Scientist: A methionine stands out at this site, in a target loop with a proline close by on either side. The target is a bacterial ester cyclase, and the binder is a 90-residue minibinder.

The target sequence is: MSAENKEVVRRFNIEVIQNGNEAIFHALIAPDFVNHSAPAGMPNGPESMWNTFQNILRPALSNLRVAIHDQIAEEDKVTTRKTISGVHTGTLLGIPATGREIAISVIDIVRVQNGKYAEHWGLNTLSNVLAALSKT

The starting design is: SLSGLSEEEKQRRVERIERRIEERLKRFSKKKARKFRKLIRKARKMENPQVKLAFFQFINQLAERIANGDDDDDVFADLFAAFSLLDDDD

Backbone model:
Amino acid sequence: MSAENKEVVRRFNIEVIQNGNEAIFHALIAPDFVNHSAPAGMPNGPESMWNTFQNILRPALSNLRVAIHDQIAEEDKVTTRKTISGVHTGTLLGIPATGREIAISVIDIVRVQNGKYAEHWGLNTLSNVLAALSKT
Amino acid sequence: SLSGLSEEEKQRRVERIERRIEERLKRFSKKKARKFRKLIRKARKMENPQVKLAFFQFINQLAERIANGDDDDDVFADLFAAFSLLDDDD
């Protein structure tokens, strides 16, 4: 169960986040999934999570890669420490392309239920990356 | 270019962009304008002035897309996704 839950999270990170596989996204995400990282009062379901990767990150980064550094699983939760990296070749949240390599550090927790993402909590360093890109 | 601007200059640009956005919002429906104002309030709370300025420019670009006839749902989906990536300071 813990190993199976880690594999669900690994597949999501590689197939969905890194590679943009929409079919795998729909296979691995629960219809009632909730992303608790979304601000209160804003959409926080599967579509919002998909749009984060597909509409915000992927168009801004060439050679988008996910490197998983640690995974710790207990009961129905998986904690992942990872880096999302790429080359800043498109507009990222109002910042025009710089051509620089960037790396976003992430620690998140996913609750896995019936082999699918049910809930997500995360912290990341995107604001620091944007600040660094803006100093050139 | 945003590089090299003093914090005062960044704040003045933020204020100008906010005014531009508000002028566009006057032409939107009340429901649509409320959505943008909620997002503007959240953007004002950003602590890093360079990130705040960039994000207000982003909001302005999205308001312009709606004014030019882009699908509202697509534009708001992009805005909400962007806010989900930027960590809550709380």

How do they meet?

Colleague: Every structure and binding outcome here is computed, not measured. The binder's fourth helix lays F80 and F83 against that methionine, target M42, and sets L85 among target T52, I56, L57 and L126. Its third helix covers target L93, I95, L130 and A131, while its second also reaches the methionine's loop. Each candidate is compared with the working design, the best so far.

Scientist: How would you characterise the effect of Q50->F/A81->M on binding?

Colleague: Unfavourable: predicted binding suffers. Binder Q50, in helix three, rests on target S134, and A81, in helix four, on target N51, T52 and I56. Both replacements are larger and may crowd the interface, but this candidate cannot be placed reliably.

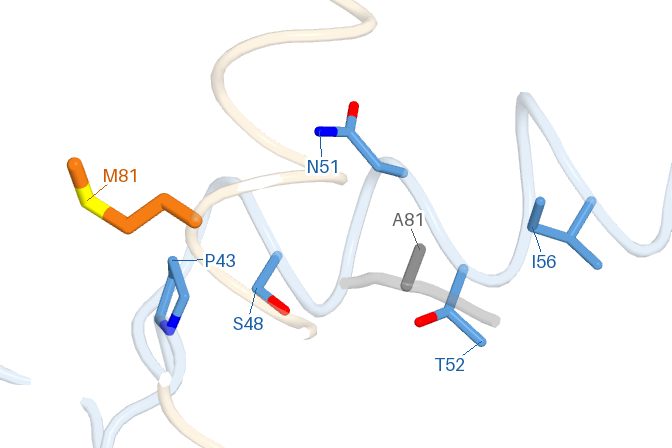
Binder A81->M overlaid on the earlier design's pose, with the old side chain gray, the new one orange and target residues, including N51, T52 and I56, blue. Each close-up shows one of several predicted models, with close polar atoms joined by dashes; the text follows the consensus of the predictions, so the two can differ.

Scientist: Is K38->M/K42->M an improvement over the working design?

Colleague: No, it's a predicted step backward. In binder helix two, K38 grazes target A40 and K42 leans on target P39. Methionine keeps a long side chain but drops the charge. With no dependable pose, the cause stays open.

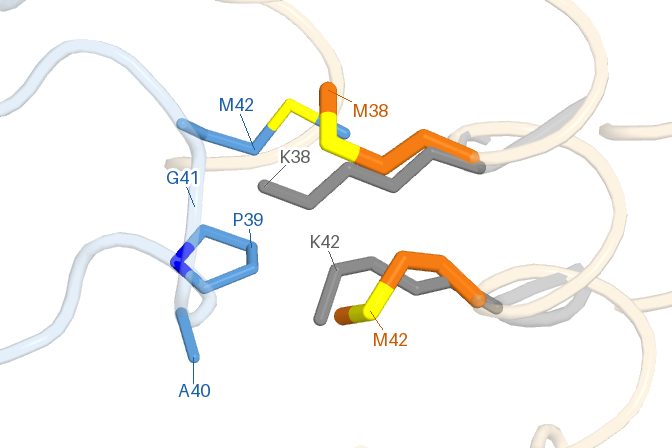
Binder K38->M/K42->M beside target P39, A40, G41 and M42.

Scientist: Should V51->T/F58->L go into the next round?

Colleague: No, it seems to undermine modelled binding. In binder helix three, V51 meets target L130 and A131, and F58 meets target L93. Adding a hydroxyl and removing a ring might each weaken this hydrophobic packing, though the new arrangement is uncertain.

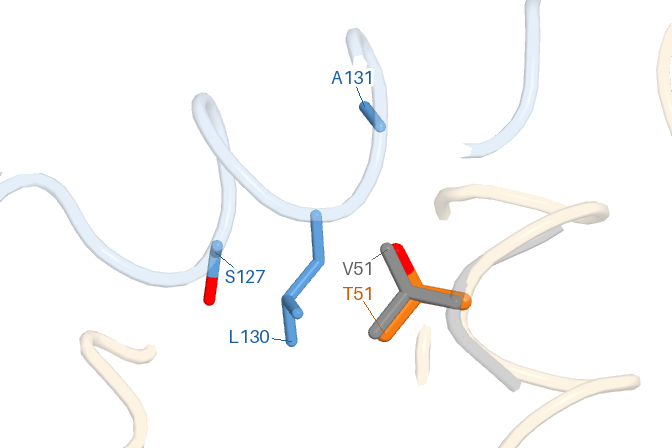
Binder V51->T beside target S127, L130 and A131.

Scientist: Would S3->N/F58->L bind better or worse?

Colleague: Worse, by prediction, and without a trustworthy pose. Binder S3, in the opening loop, only brushes target T136. A second setback involving F58->L suggests that the ring against target L93 matters, but that mutation never appears alone.

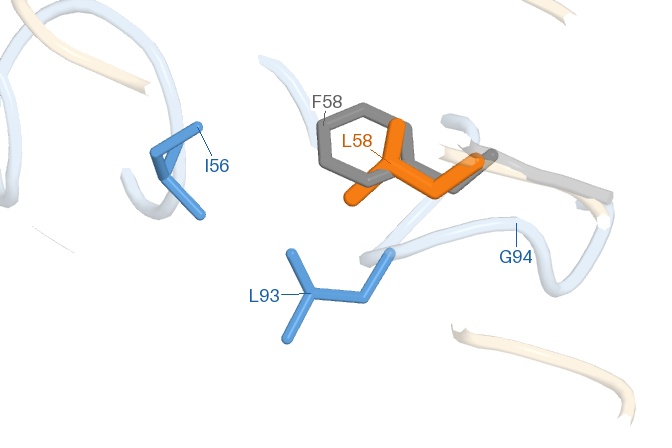
Binder F58->L overlaid on the earlier design's pose, near target I56, L93 and G94.

Scientist: Does A54->S/D88->Y leave affinity unchanged?

Colleague: No, predicted affinity rises greatly, and this becomes the working design. In binder helix three, S54 lies against target I95 as alanine does. In the binder's tail, D88 has no steady partner, whereas Y88 skims target S37 and P39. Binder A81 loses target I56. These modest shifts don't explain so large a gain, and neither mutation can take sole credit.

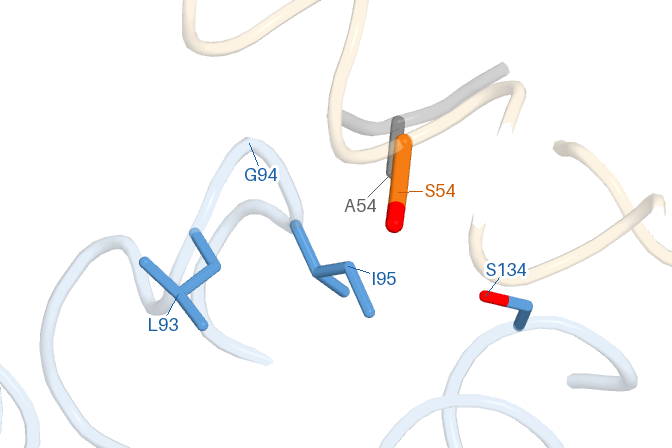
Binder A54->S beside target L93, G94, I95 and S134.

Scientist: What is the effect of D78->I/S84->A?

Colleague: Favourable: computed binding improves, and both helix-four mutations are kept. Binder position 78 trades a hydrogen bond to target N55 for packing against target N55 and I56. Binder A84 retains target A38 and adds S37, while binder A81 loses target T52. This face of the helix may suit nonpolar side chains, which cost less to remove from water.

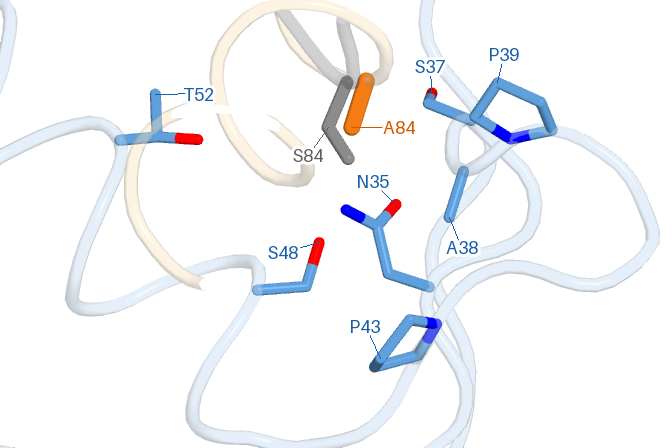
Binder S84->A with nearby target residues, including S37, A38 and P39.

Scientist: Is A81->M/F83->E an improvement?

Colleague: No, it's a large step backward in the prediction, with no reliable placement. Binder A81 sits against target N51, and binder F83 covers target P39 and M42. Methionine may be too bulky, and glutamate would put a charge against a nonpolar patch. Either could be responsible.

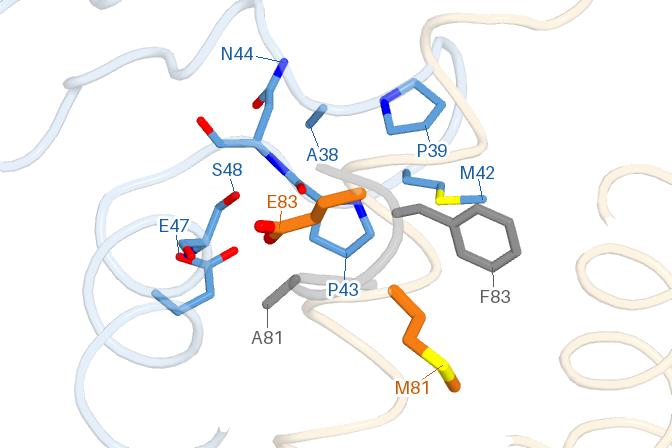
Binder A81->M/F83->E overlaid on the earlier design's pose, near target P39, M42, P43 and S48.

Scientist: Should A77->G/F80->Y be carried forward?

Colleague: Yes, it seems to boost predicted binding, so both join the working design. Binder A77 hardly reaches target N51, but G77 makes a backbone hydrogen bond to it, perhaps because losing the methyl allows a closer approach. Binder Y80 keeps a ring on target M42 and P43, and binder Y88 now settles onto target P39.

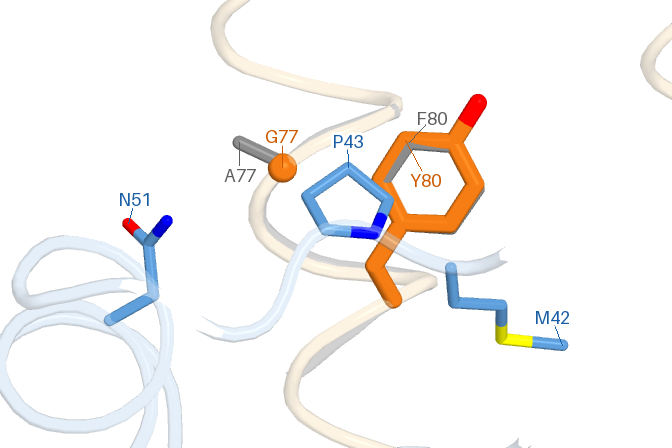
Binder A77->G/F80->Y beside target M42, P43 and N51.

Scientist: Would Q50->G/D73->K bind better or worse?

Colleague: Neither; it is predicted to be about the same, so the working design stays. Binder Q50 contacts target S134 and K135, while glycine just grazes S134. Position 73, in helix four, has no steady partner with either charge. Binder S54 gains target G94, and binder V51, A84 and Y88 lose target S127, S37 and P39, respectively. Those contacts appear dispensable here.

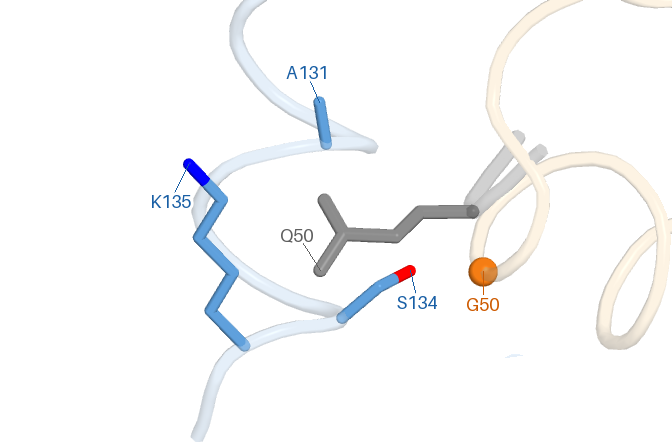
Binder Q50->G beside target A131, S134 and K135.

Scientist: Does R24->Y/Q57->V leave affinity intact?

Colleague: Yes, expected affinity is intact, though neither mutation is adopted. Binder position 24, in helix one, makes no lasting contact either way. In helix three, V57 packs against target G94, which glutamine only brushes, and binder V51 loses target S127. A closer contact need not bring a net gain.

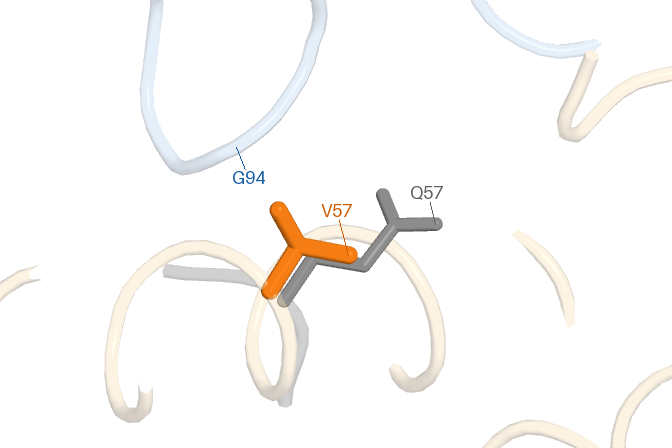
Binder Q57->V beside target G94.

Scientist: How would you characterise L39->F/N48->E?

Colleague: Strongly unfavourable: modelled binding suffers badly. Binder position 39, in helix two, stays on target M42, and loop position 48 goes from grazing target A131 to resting on it. Binder S3 gains packing and a hydrogen bond to the backbone of target T136. Binder V51, A84 and Y88 lose target S127, S37 and P39, but those losses also occur in a neutral candidate, so the contacts don't explain the drop.

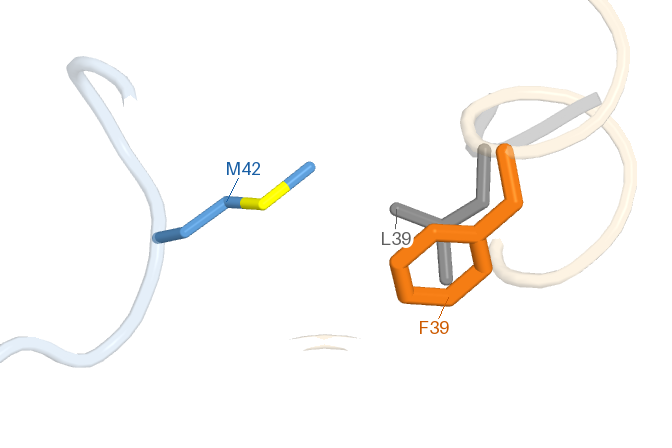
Binder L39->F beside target M42.

Scientist: Does F58->L/L86->D improve on the working design?

Colleague: No, it's a major predicted setback, and no convincing pose emerges. Binder F58 and L86 share target L93, and L86, in helix four, also meets target L126. Burying aspartate between leucines is probably costly, although the already suspect F58->L may contribute.

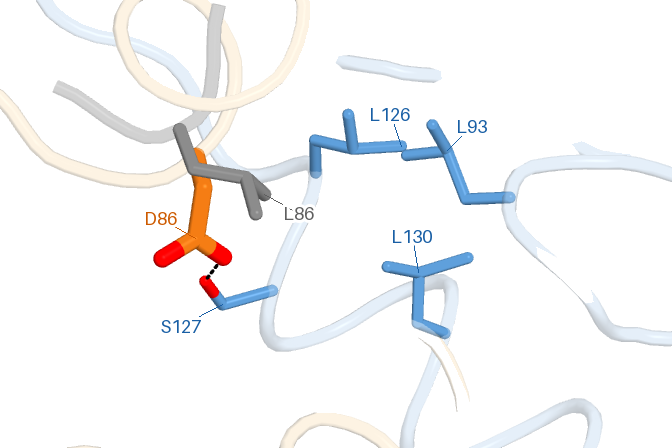
Binder L86->D beside target L93, L126, S127 and L130.

Scientist: Should N48->H/Y80->F go into the next round?

Colleague: No, it appears to weaken computed binding. Binder H48 meets target A131 more fully than asparagine, and F80 still covers target M42 and P43, but binder Q50 loses target K135 and binder Y88 loses target P39. Together with the earlier gain, this hints that tyrosine is preferable at 80, though neither comparison isolates it.

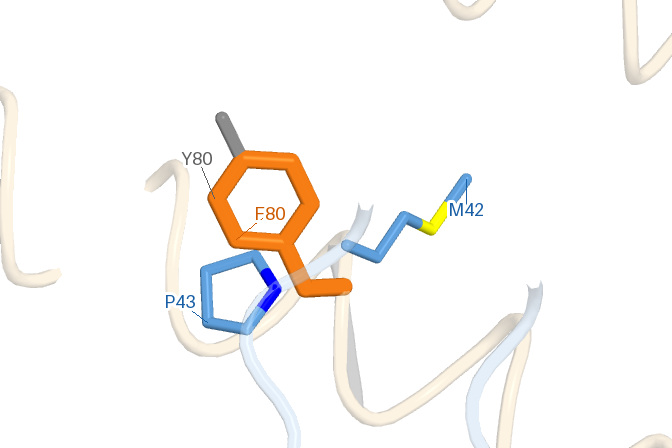
Binder Y80->F beside target M42 and P43.

Scientist: Would V51->F/A84->R bind better or worse?

Colleague: Far worse, the prediction says. Binder V51 fits against target S127, L130 and A131, and binder A84 against target S37 and A38. Both small residues become much larger, so crowding is plausible, but the candidate's position is too uncertain to show it.

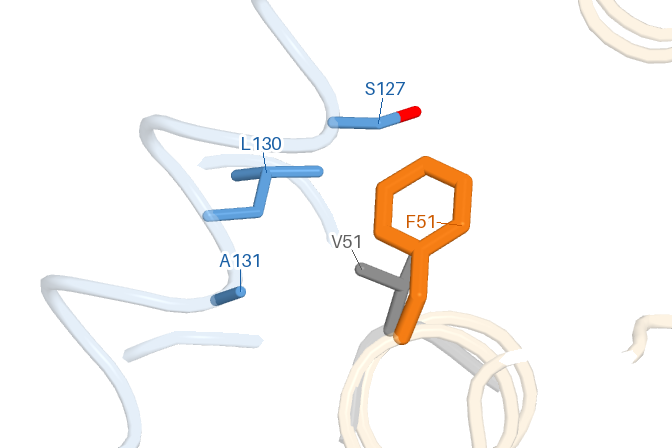
Binder V51->F overlaid on the earlier design's pose, near target S127, L130 and A131.

Scientist: Does N48->Q/L85->F leave affinity intact?

Colleague: No, predicted affinity drops sharply. Binder Q48 lightly touches target S127 and N128 as well as A131. Binder F85 keeps leucine's contacts with target T52, L57 and L126 and its backbone hydrogen bond to target N124, adding packing there. Binder S3 and K42 gain target T136 and P39, while binder V51, A84 and Y88 again lose target S127, S37 and P39. The ring may fit awkwardly, but the contacts give no clear cause.

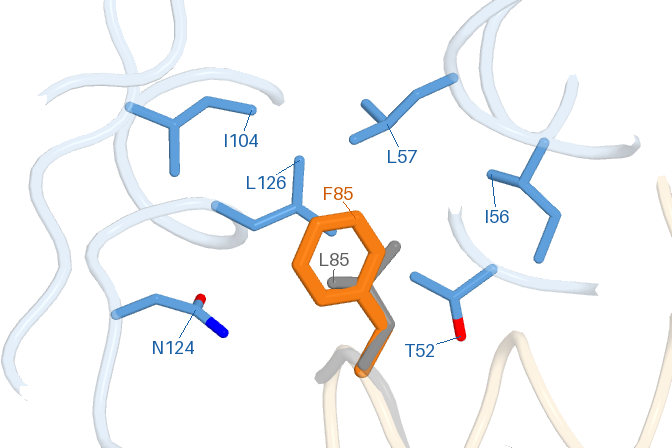
Binder L85->F among target T52, I56, L57, I104, N124 and L126.

Scientist: What effect does A43->L/D87->G have?

Colleague: An unfavourable one: binding is expected to suffer. Binder position 43, in helix two, has no steady target contact before or after. In the tail, D87 lies against target L123, whereas glycine merely skims target S37, which binder A84 loses. Lost packing or a floppier tail could be responsible, as could leucine disturbing the binder's fold.

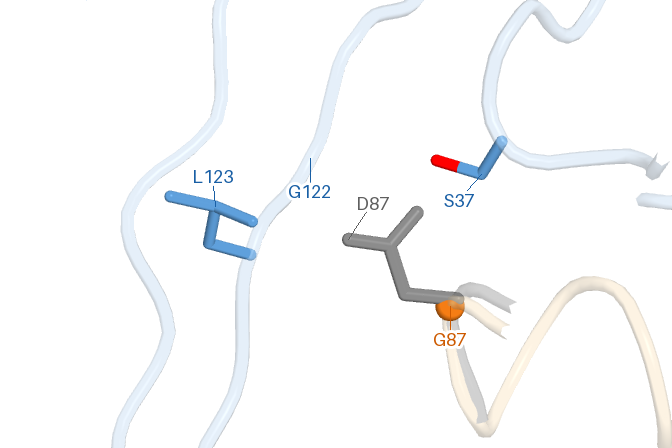
Binder D87->G beside target S37, G122 and L123.

Scientist: Is Q57->I/D87->L an improvement?

Colleague: No, it's on par in the prediction and isn't kept. Binder I57 firms up a faint contact with target G94, and L87 retains target L123 and adds G122. Binder Q50 and A84 lose target K135 and S37. Position 87 may need a side chain more than it needs a charge.

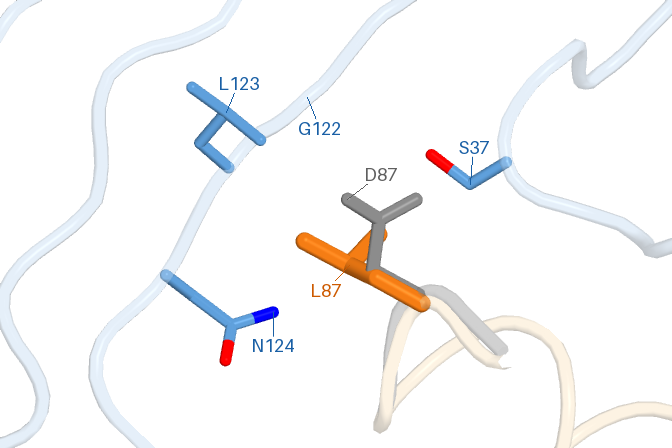
Binder D87->L beside target S37, G122, L123 and N124.

Scientist: Should Q57->T/Y80->R be carried forward?

Colleague: No, it seems to undermine predicted binding severely. Binder T57 closes onto target G94, as valine and isoleucine do in neutral candidates, so suspicion falls on R80. Arginine still reaches target M42 and P43, but a flexible, charged chain probably suits them less than a ring. Binder V51, A84 and Y88 also lose target S127, S37 and P39.

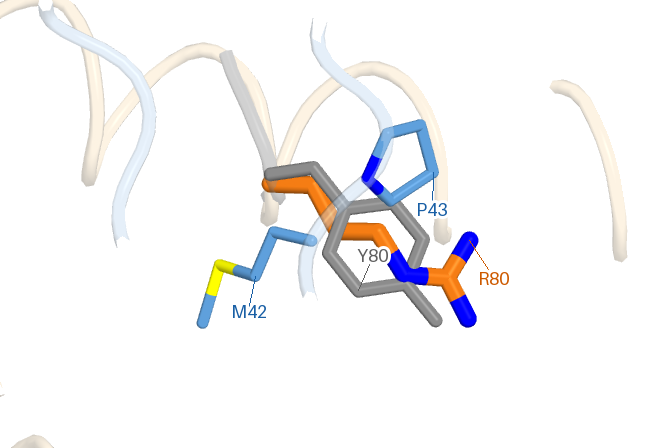
Binder Y80->R beside target M42 and P43.

Scientist: Which design is best overall?

Colleague: The one carrying A54->S/A77->G/D78->I/F80->Y/S84->A/D88->Y. It is predicted to bind far better than the start, with a confidently modelled interface.

Its sequence is: SLSGLSEEEKQRRVERIERRIEERLKRFSKKKARKFRKLIRKARKMENPQVKLSFFQFINQLAERIANGDDDDDVFGILYAAFALLDYDD

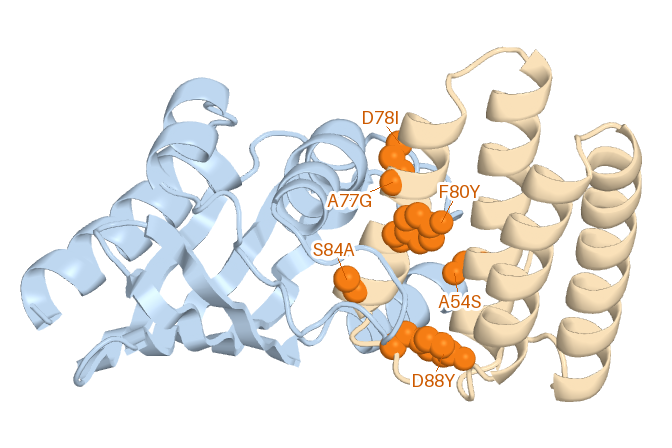
The whole final complex, with the target pale blue, the binder pale orange and side chains that differ from the start as orange spheres.

Scientist: So what does this target want from a binder?

Colleague: The predictions favour a closely fitted, largely nonpolar face, though paired mutations make each position's preference an inference. They favour aromatic binder residues Y80 and F83 over the target's P39, M42 and P43, leucine at binder 85 against target T52, L57 and L126, and binder F58 and L86 around target L93. Compact side chains suit binder 51, 81 and 84. Gains also accompany binder G77 at target N51, I78 at target N55 and I56, S54 at target I95 and Y88 at target P39.

They disfavour charge at binder 80, 83, 84 or 86, extra bulk at 39, 51, 81, 84 or 85, and trimming 58 to leucine or 87 to glycine. Binder 57 looks more tolerant. Matching the size and polarity of each patch appears to matter more than adding contacts.